The target is a DUF4258 domain-containing protein from Lentibacillus, and the sequence used here may be just one domain of it. The binder is a nanobody of 119 residues.

Target sequence: MIKYFQRNNWKGNVKGKGDKKLDILKTIKKNIITGKWWFSAHALKKCDEREIDIEKLVISLIEGEIIEDYPDDPRGHSCLILSYIKNQSVHTVCAIKDGSAIFITAYYPEPLNG

Starting nanobody: EVQLLESGGGLVQPGGSLRLSCAASGRTFSIRGMAWFRQAPGKERELVSEIFGDDSTDYADSVKGRFTISRDNSKNTLYLQMNSLKPEDTAVYYCNANLGGSSGGYSYWGQGTLVTVSS

Here is the predicted structure of the unmutated complex.
Amino acid sequence: MIKYFQRNNWKGNVKGKGDKKLDILKTIKKNIITGKWWFSAHALKKCDEREIDIEKLVISLIEGEIIEDYPDDPRGHSCLILSYIKNQSVHTVCAIKDGSAIFITAYYPEPLNG
Amino acid sequence: EVQLLESGGGLVQPGGSLRLSCAASGRTFSIRGMAWFRQAPGKERELVSEIFGDDSTDYADSVKGRFTISRDNSKNTLYLQMNSLKPEDTAVYYCNANLGGSSGGYSYWGQGTLVTVSS
Repeated sequence: MIKYFQRNNWKGNVKGKGDKKLDILKTIKKNIITGKWWFSAHALKKCDEREIDIEKLVISLIEGEIIEDYPDDPRGHSCLILSYIKNQSVHTVCAIKDGSAIFITAYYPEPLNG
Repeated sequence: EVQLLESGGGLVQPGGSLRLSCAASGRTFSIRGMAWFRQAPGKERELVSEIFGDDSTDYADSVKGRFTISRDNSKNTLYLQMNSLKPEDTAVYYCNANLGGSSGGYSYWGQGTLVTVSS
């Protein structure tokens, strides 16, 4: 079993200021709506193992929000998106490649244990 | 719909090489990424390598530097060049194709080809 990205572990740095350029989240949502998206083989495997409904996941990302940004990811600029399938939070790692959104992995986050 | 047919498996000694092929047919223009998986006896199927539409690639740590994924779009064929083979590479190797757009999330599998690395 290939290792999945279970940690994109540096603290995300939010870039919004001074950037009149496209927000990566806005670009991802537009790509979902216009059909320019797909799942990596790793992501499909993980969604199956974790019982994440991929159709509902993609729809949920339209309402999603970025919680971490990874501009220096060795696999290219990626981000962690929070969304909800019904009342269940889901984390999705997503990137833009050649103008398309690619979903790299997804998981149900673990609650913090106090 | 997409059909995938693997070939090139066989018996090889440690340190040897094999080249696997996977011929894709059907609605191949919908394919956005392709991958090789493997499943050893008693183990879960694992991702070996994948290649994306922009020809960027990713590899499992256990095969980096020894295996090379590639494709020939003119033949709709995916390859896995496997060098410096080890007994732990023994597995059934499966070709996988992932579609995009309105077919996003659909995935197709070949039937597999057996690779045995043994003295």

The site on the target centers on a strand running from W37 to F39, followed by S40 and a helix carrying A41, H42, L44 and K45. Around these lie the N-terminus, a loop holding P74 and R75, and a stretch from K97 to I104. Residues are numbered sequentially along each chain, without an antibody numbering scheme.

Every structure and binding effect here comes from a computer model's assessment of the interface, and none has been measured. Each round makes one or two substitutions in the baseline, meaning the best design so far, and is compared with it.

## Round 1: Aspartate at 98

What does N98->D do in the nanobody's CDR3? It is predicted to impair binding severely. The original asparagine rests against the target's L44, while the variant has no reliable docked position. Aspartate is almost the same size, so the likely problem is a charge beside a hydrophobic side chain, where it may lose water without finding a partner.

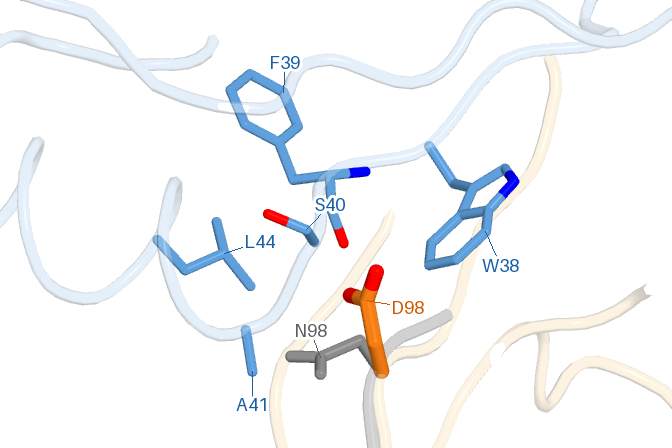
N98->D is overlaid on the earlier pose near target W38, F39, S40, A41 and L44, with the old side chain gray, the new one orange and target residues blue. These views use one predicted model apiece and draw its polar contacts as dashes; the description keeps to bonds found in a majority of the models.

## Round 2: Leucine at 104

How does G104->L fare, further along CDR3? The modelled interaction gets weaker. The glycine only grazes the target's W37, and with leucine the model cannot place the nanobody confidently. A leucine might in principle nestle against a tryptophan, but there is no evidence that it does here.

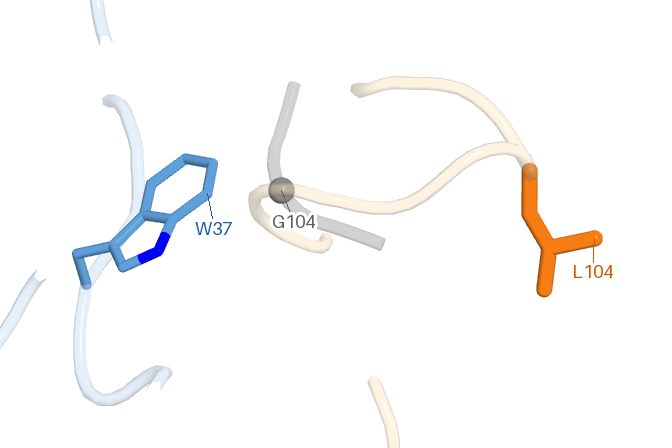
G104->L is overlaid on the earlier pose beside target W37.

## Round 3: Arginine at 104

And G104->R at the same spot? Predicted binding is essentially unchanged. The arginine gives up glycine's faint touch on target W37 and finds no lasting partner, while the nanobody's Y106 comes to rest against target W37 and I54. Those new contacts bring no net gain, so the starting design remains the baseline.

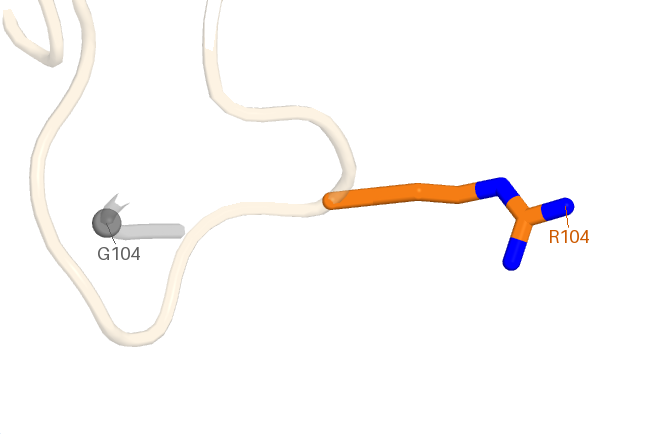
G104->R is shown with the old binder overlaid on the new pose and no target residue near enough to draw.

## Round 4: Arginine at 98

What happens with N98->R in CDR3? This is expected to hurt badly. Where asparagine sits against target L44, arginine leaves no convincing complex. With both charge signs now faring poorly, the position seems to prefer a neutral residue, although arginine's length could also matter.

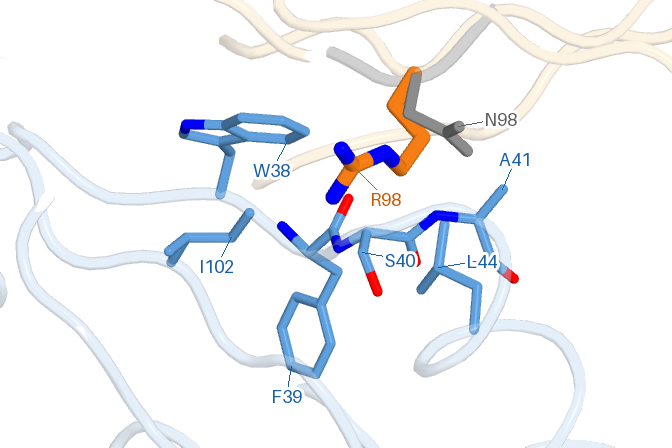
N98->R is overlaid on the earlier pose among target W38, F39, S40, A41, L44 and I102.

## Round 5: Methionine at 52

How does CDR2 respond to F52->M? The substitution is predicted to impair binding. The phenylalanine lies against the target's W38, S40 and I102, and with methionine the docking becomes uncertain. Both residues are hydrophobic, which suggests that this patch favors a flat, rigid ring over a flexible chain.

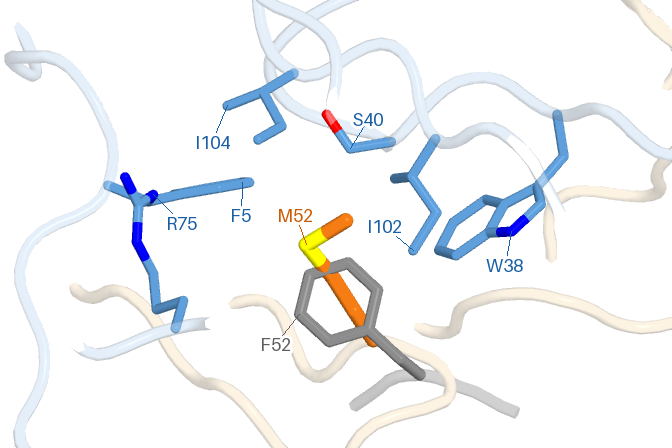
F52->M is shown with target F5, W38, S40, R75, I102 and I104.

## Round 6: Phenylalanine at 99

What comes of L99->F in CDR3? The modelled interaction gets much weaker. Leucine only brushes the target's W38, yet replacing it leaves no dependable pose. So slight a contact does not explain the loss, and the ring may instead disturb the shape of the nanobody's own loop.

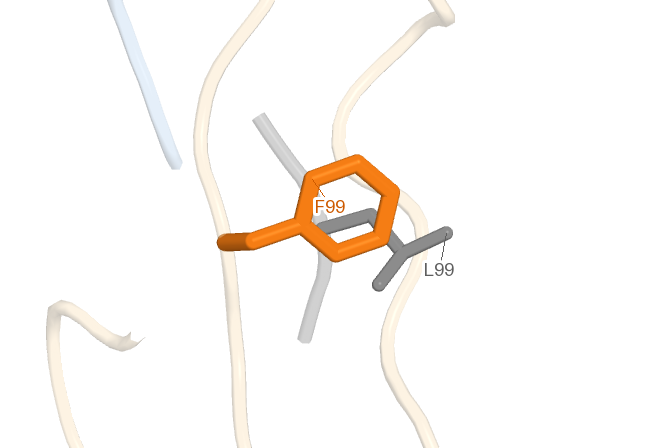
L99->F is shown with no target residue near enough to draw.

## Round 7: Tyrosine at 56

What does S56->Y do in CDR2? It is expected to help, and the variant becomes the baseline. Serine's hydrogen bond to the target's K97 gives way to tyrosine packing against target P74 and R75. Proline rings and arginine side chains both offer good surfaces for an aromatic ring, which probably accounts for the gain. Meanwhile, the salt bridge to K97 passes from the nanobody's D54 to its neighbor D55.

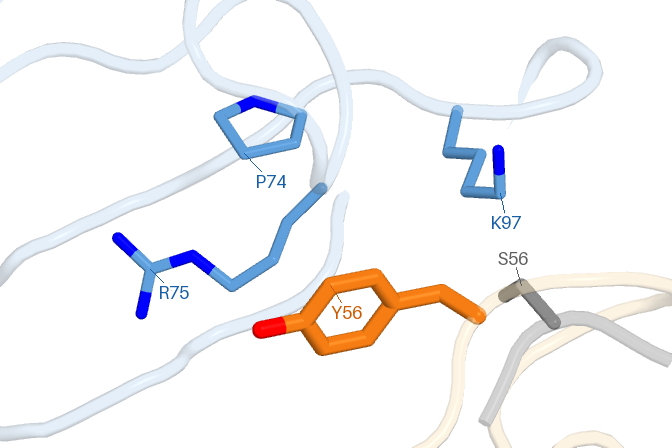
S56->Y is shown with target P74, R75 and K97.

## Round 8: Tyrosine at 32

How does R32->Y fare in CDR1? Predicted binding falls sharply. The arginine lies against the target's W38, whereas the tyrosine variant cannot be docked with confidence. An arginine next to a tryptophan can form a cation–π interaction, an attraction between a positive charge and a ring face, and tyrosine would lose that.

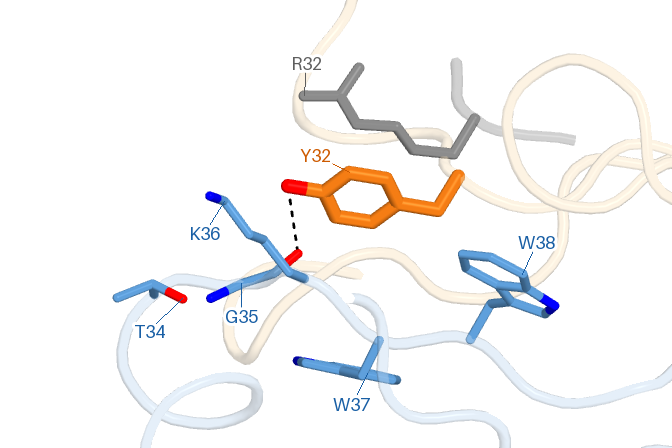
R32->Y is shown with target T34, G35, K36, W37 and W38.

## Round 9: Arginine at 104 with Y56

What does G104->R do in a baseline that now carries Y56? Here it is predicted to impair binding greatly. The glycine still just skims target W37, and the arginine variant has no trustworthy pose. The contacts do not explain why a substitution that was neutral in round 3 now fares so poorly. A result on one background may not transfer to another.

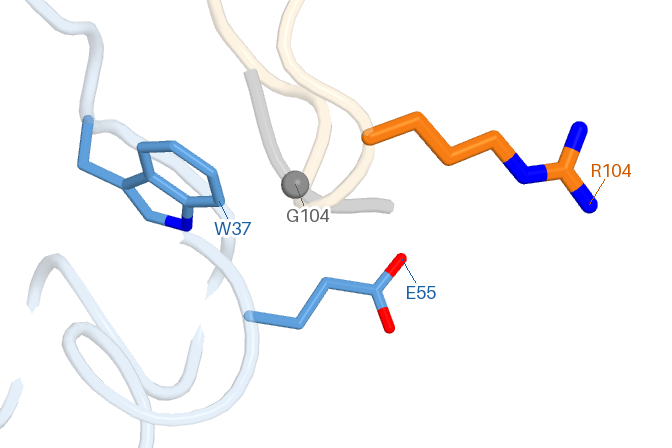
G104->R is shown with target W37 and E55.

## Round 10: Positions 52 and 96

What about F52->Y in CDR2 together with N96->Q at the base of CDR3? The modelled interaction gets stronger, and both substitutions join the baseline. In the preceding baseline, F52 had moved to lie against target R75. The new tyrosine settles on target W38, S40 and I102, the patch that F52 covered at the start.

Q96 keeps asparagine's light touch on target A41 and adds one on L44, while the nanobody's D55 loses its salt bridge to target K97. Restored ring packing is a plausible source of the gain, but neither substitution is tested alone, so neither can take the credit.

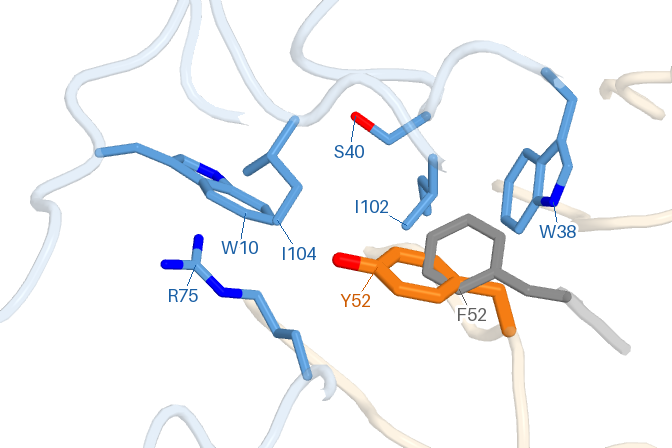
F52->Y is shown with target W10, W38, S40, R75, I102 and I104.

## Round 11: Positions 33 and 50

How do G33->L in CDR1 and E50->Y in CDR2 work together? The pair is expected to hurt severely. In the baseline, G33 grazes target W38, while E50 packs against target A41 and hydrogen-bonds to the backbone of A41 and H42. The variant yields no credible complex. Losing those bonds could be responsible, as could crowding from either larger side chain.

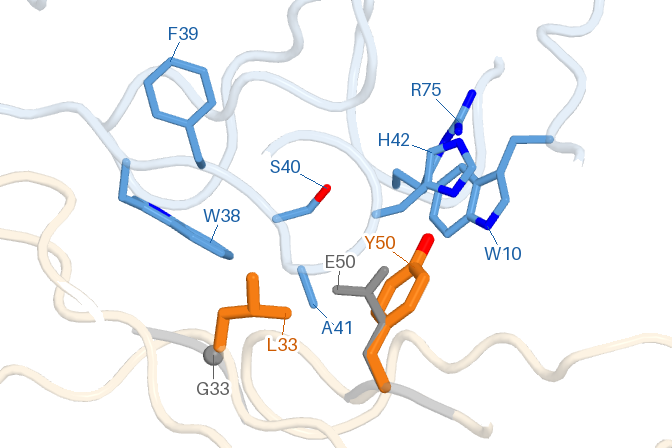
E50->Y and G33->L are overlaid on the earlier pose near target W10, W38, F39, S40, A41, H42 and R75.

## Round 12: Positions 98 and 101

What follows from N98->F with G101->I, both in CDR3? Binding is predicted to suffer heavily. In this baseline, N98 lightly touches target F39, S40, A41 and L44, and G101 makes a backbone-to-backbone hydrogen bond with target W37. With both replaced, the docking is unreliable. Phenylalanine may be too large, or isoleucine may prevent a backbone shape that glycine allows, but the effects cannot be separated.

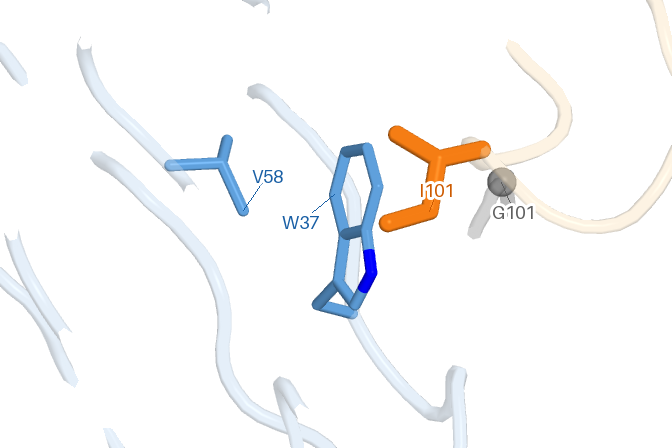
G101->I is overlaid on the earlier pose near target W37 and V58.

## Round 13: Leucine at 103

What does S103->L do in CDR3? The modelled interaction weakens. Neither serine nor leucine keeps a steady contact with the target, although the nanobody shifts its position. Direct contacts offer no explanation, so any effect probably passes through the loop's shape.

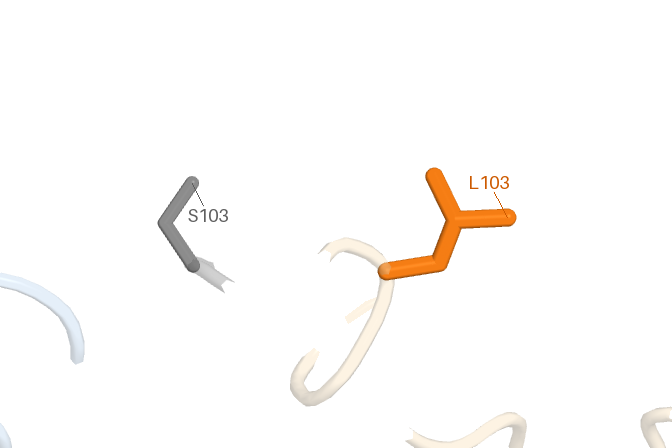
S103->L is shown with the old binder overlaid on the new pose and no target residue near enough to draw.

## Round 14: Glutamate at 53

How does G53->E play out in CDR2? It is predicted to improve binding greatly and is carried into the baseline. Glycine skims the target's K97 and D98, while glutamate lightly touches target W38 and S100. The nanobody also shifts, and its Y52 gains packing against target R75.

The glutamate's own contacts seem too slight for such a gain, and it shows no salt bridge. The benefit more likely comes from reseating CDR2, though that is an inference.

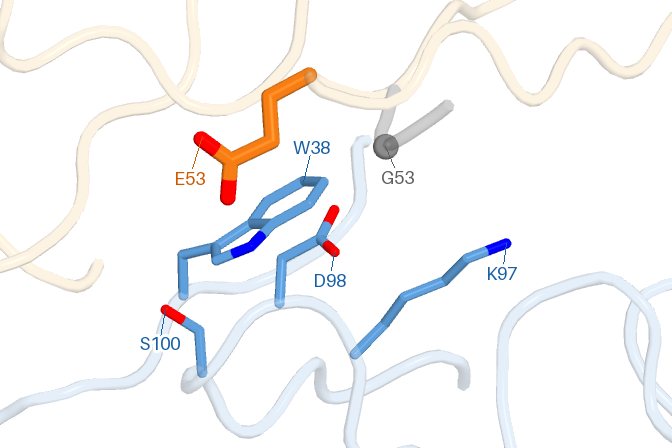
G53->E is shown with target W38, K97, D98 and S100.

## Round 15: Isoleucine at 50

What does E50->I do in CDR2? The modelled interaction becomes far weaker. Glutamate packs on target A41 and hydrogen-bonds to the backbone of A41 and H42, whereas isoleucine leaves no secure pose. Backbone NH groups at the start of a helix are natural partners for a carboxylate. Neither isoleucine nor the tyrosine of round 11 supplies one, which fits both results.

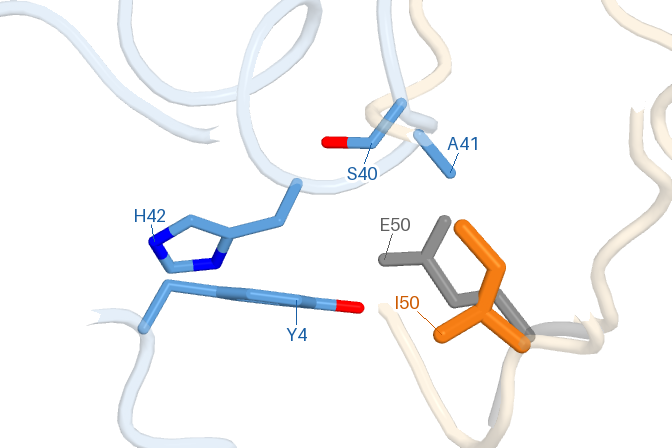
E50->I is overlaid on the earlier pose near target Y4, S40, A41 and H42.

## Round 16: Glutamate at 98

How does CDR3 take N98->E? This is expected to hurt a great deal. The baseline asparagine packs against target L44, and the glutamate variant cannot be placed reliably. Every replacement tried here adds charge, bulk or both, so a compact, neutral side chain appears to fit best.

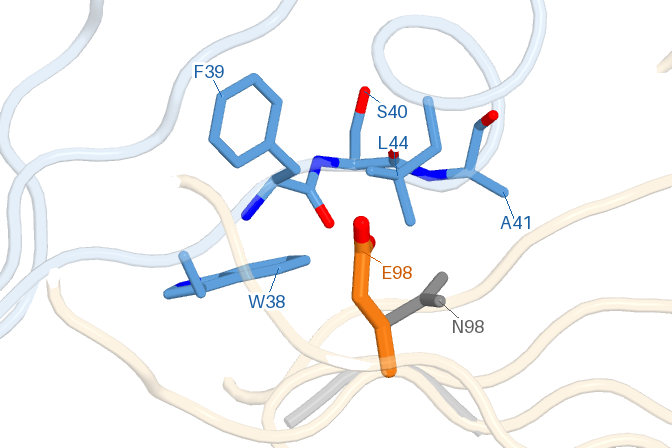
N98->E is overlaid on the earlier pose among target W38, F39, S40, A41 and L44.

## Round 17: Phenylalanine at 32

What is the effect of R32->F in CDR1? It is predicted to impair binding severely. Arginine's contact with target W38 again gives way to an uncertain complex. Phenylalanine lacks tyrosine's hydroxyl and fares poorly too, pointing to arginine's charge or flexible reach as the missing ingredient.

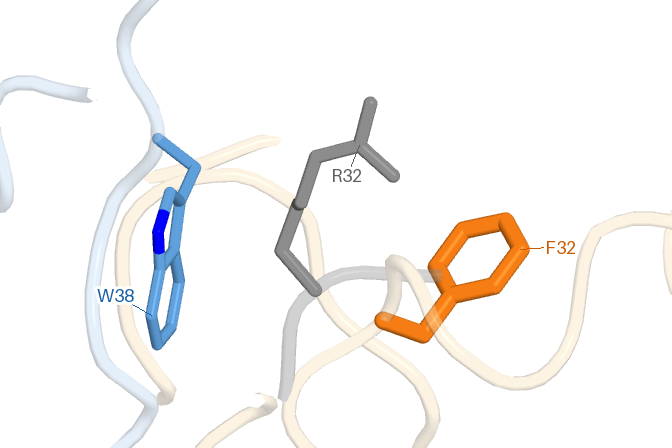
R32->F is overlaid on the earlier pose beside target W38.

## Round 18: Tyrosine at 58

What does D58->Y do at the end of CDR2? The substitution is expected to hurt. Aspartate rests against the target's I2, but tyrosine finds no stable partner. A new backbone hydrogen bond from the nanobody's R45 to the target's K45 apparently does not compensate, and the baseline keeps D58.

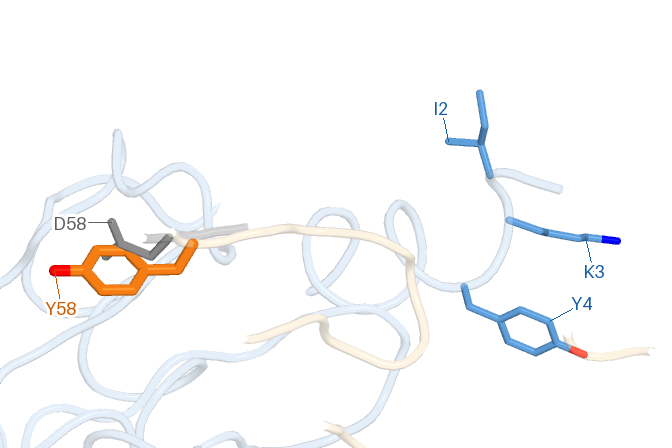
D58->Y is shown with target I2, K3 and Y4.

## The resulting design

The best design is the one from round 14, carrying F52->Y, G53->E, S56->Y and N96->Q. It is predicted to bind much better than the starting nanobody, with a confidently modelled interface.

Final nanobody: EVQLLESGGGLVQPGGSLRLSCAASGRTFSIRGMAWFRQAPGKERELVSEIYEDDYTDYADSVKGRFTISRDNSKNTLYLQMNSLKPEDTAVYYCQANLGGSSGGYSYWGQGTLVTVSS

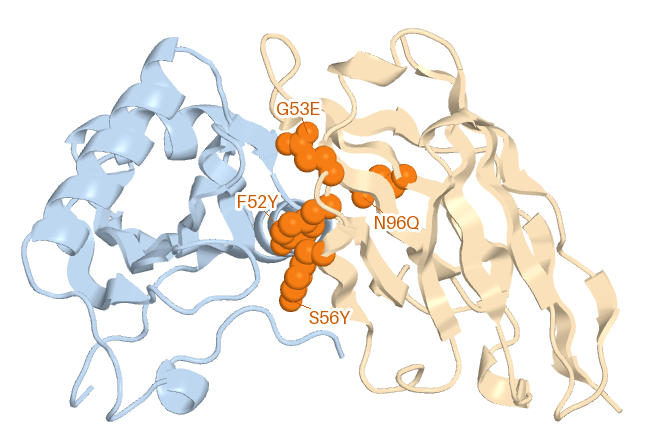
The whole final complex shows the target in pale blue and the binder in pale orange, with side chains that differ from the start as orange spheres.

## What this target wants

The predictions favor aromatic rings at two CDR2 positions. The nanobody's Y52 covers target W38, S40, R75 and I102, while Y56 lies against target P74 and R75. Between them, glutamate at 53 is favored over glycine, probably for how it positions the loop. Nearby, the nanobody's D54 forms a salt bridge with target K97, despite sitting close to the like charge of target D98.

They also favor keeping three original nanobody residues: arginine at 32 against target W38, glutamate at 50 bonded to the backbone of target A41 and H42, and a compact, neutral asparagine at 98 against target L44. Around this core, the nanobody's F37 and L47 cover the start of the target's helix, while its D58, A60 and D61 meet the target's N-terminus. Of these outer positions, only 58 is tested, and aspartate is preferred to tyrosine.

The models argue against charge at 98, rings at 32, methionine at 52 and losing the carboxylate at 50. They also discourage larger side chains at CDR3 positions 99, 103 and 104, where none of those tried improves predicted binding. The placement they reward for aromatic bulk is in CDR2, where a ring can lie against the target's W38 or its P74–R75 loop.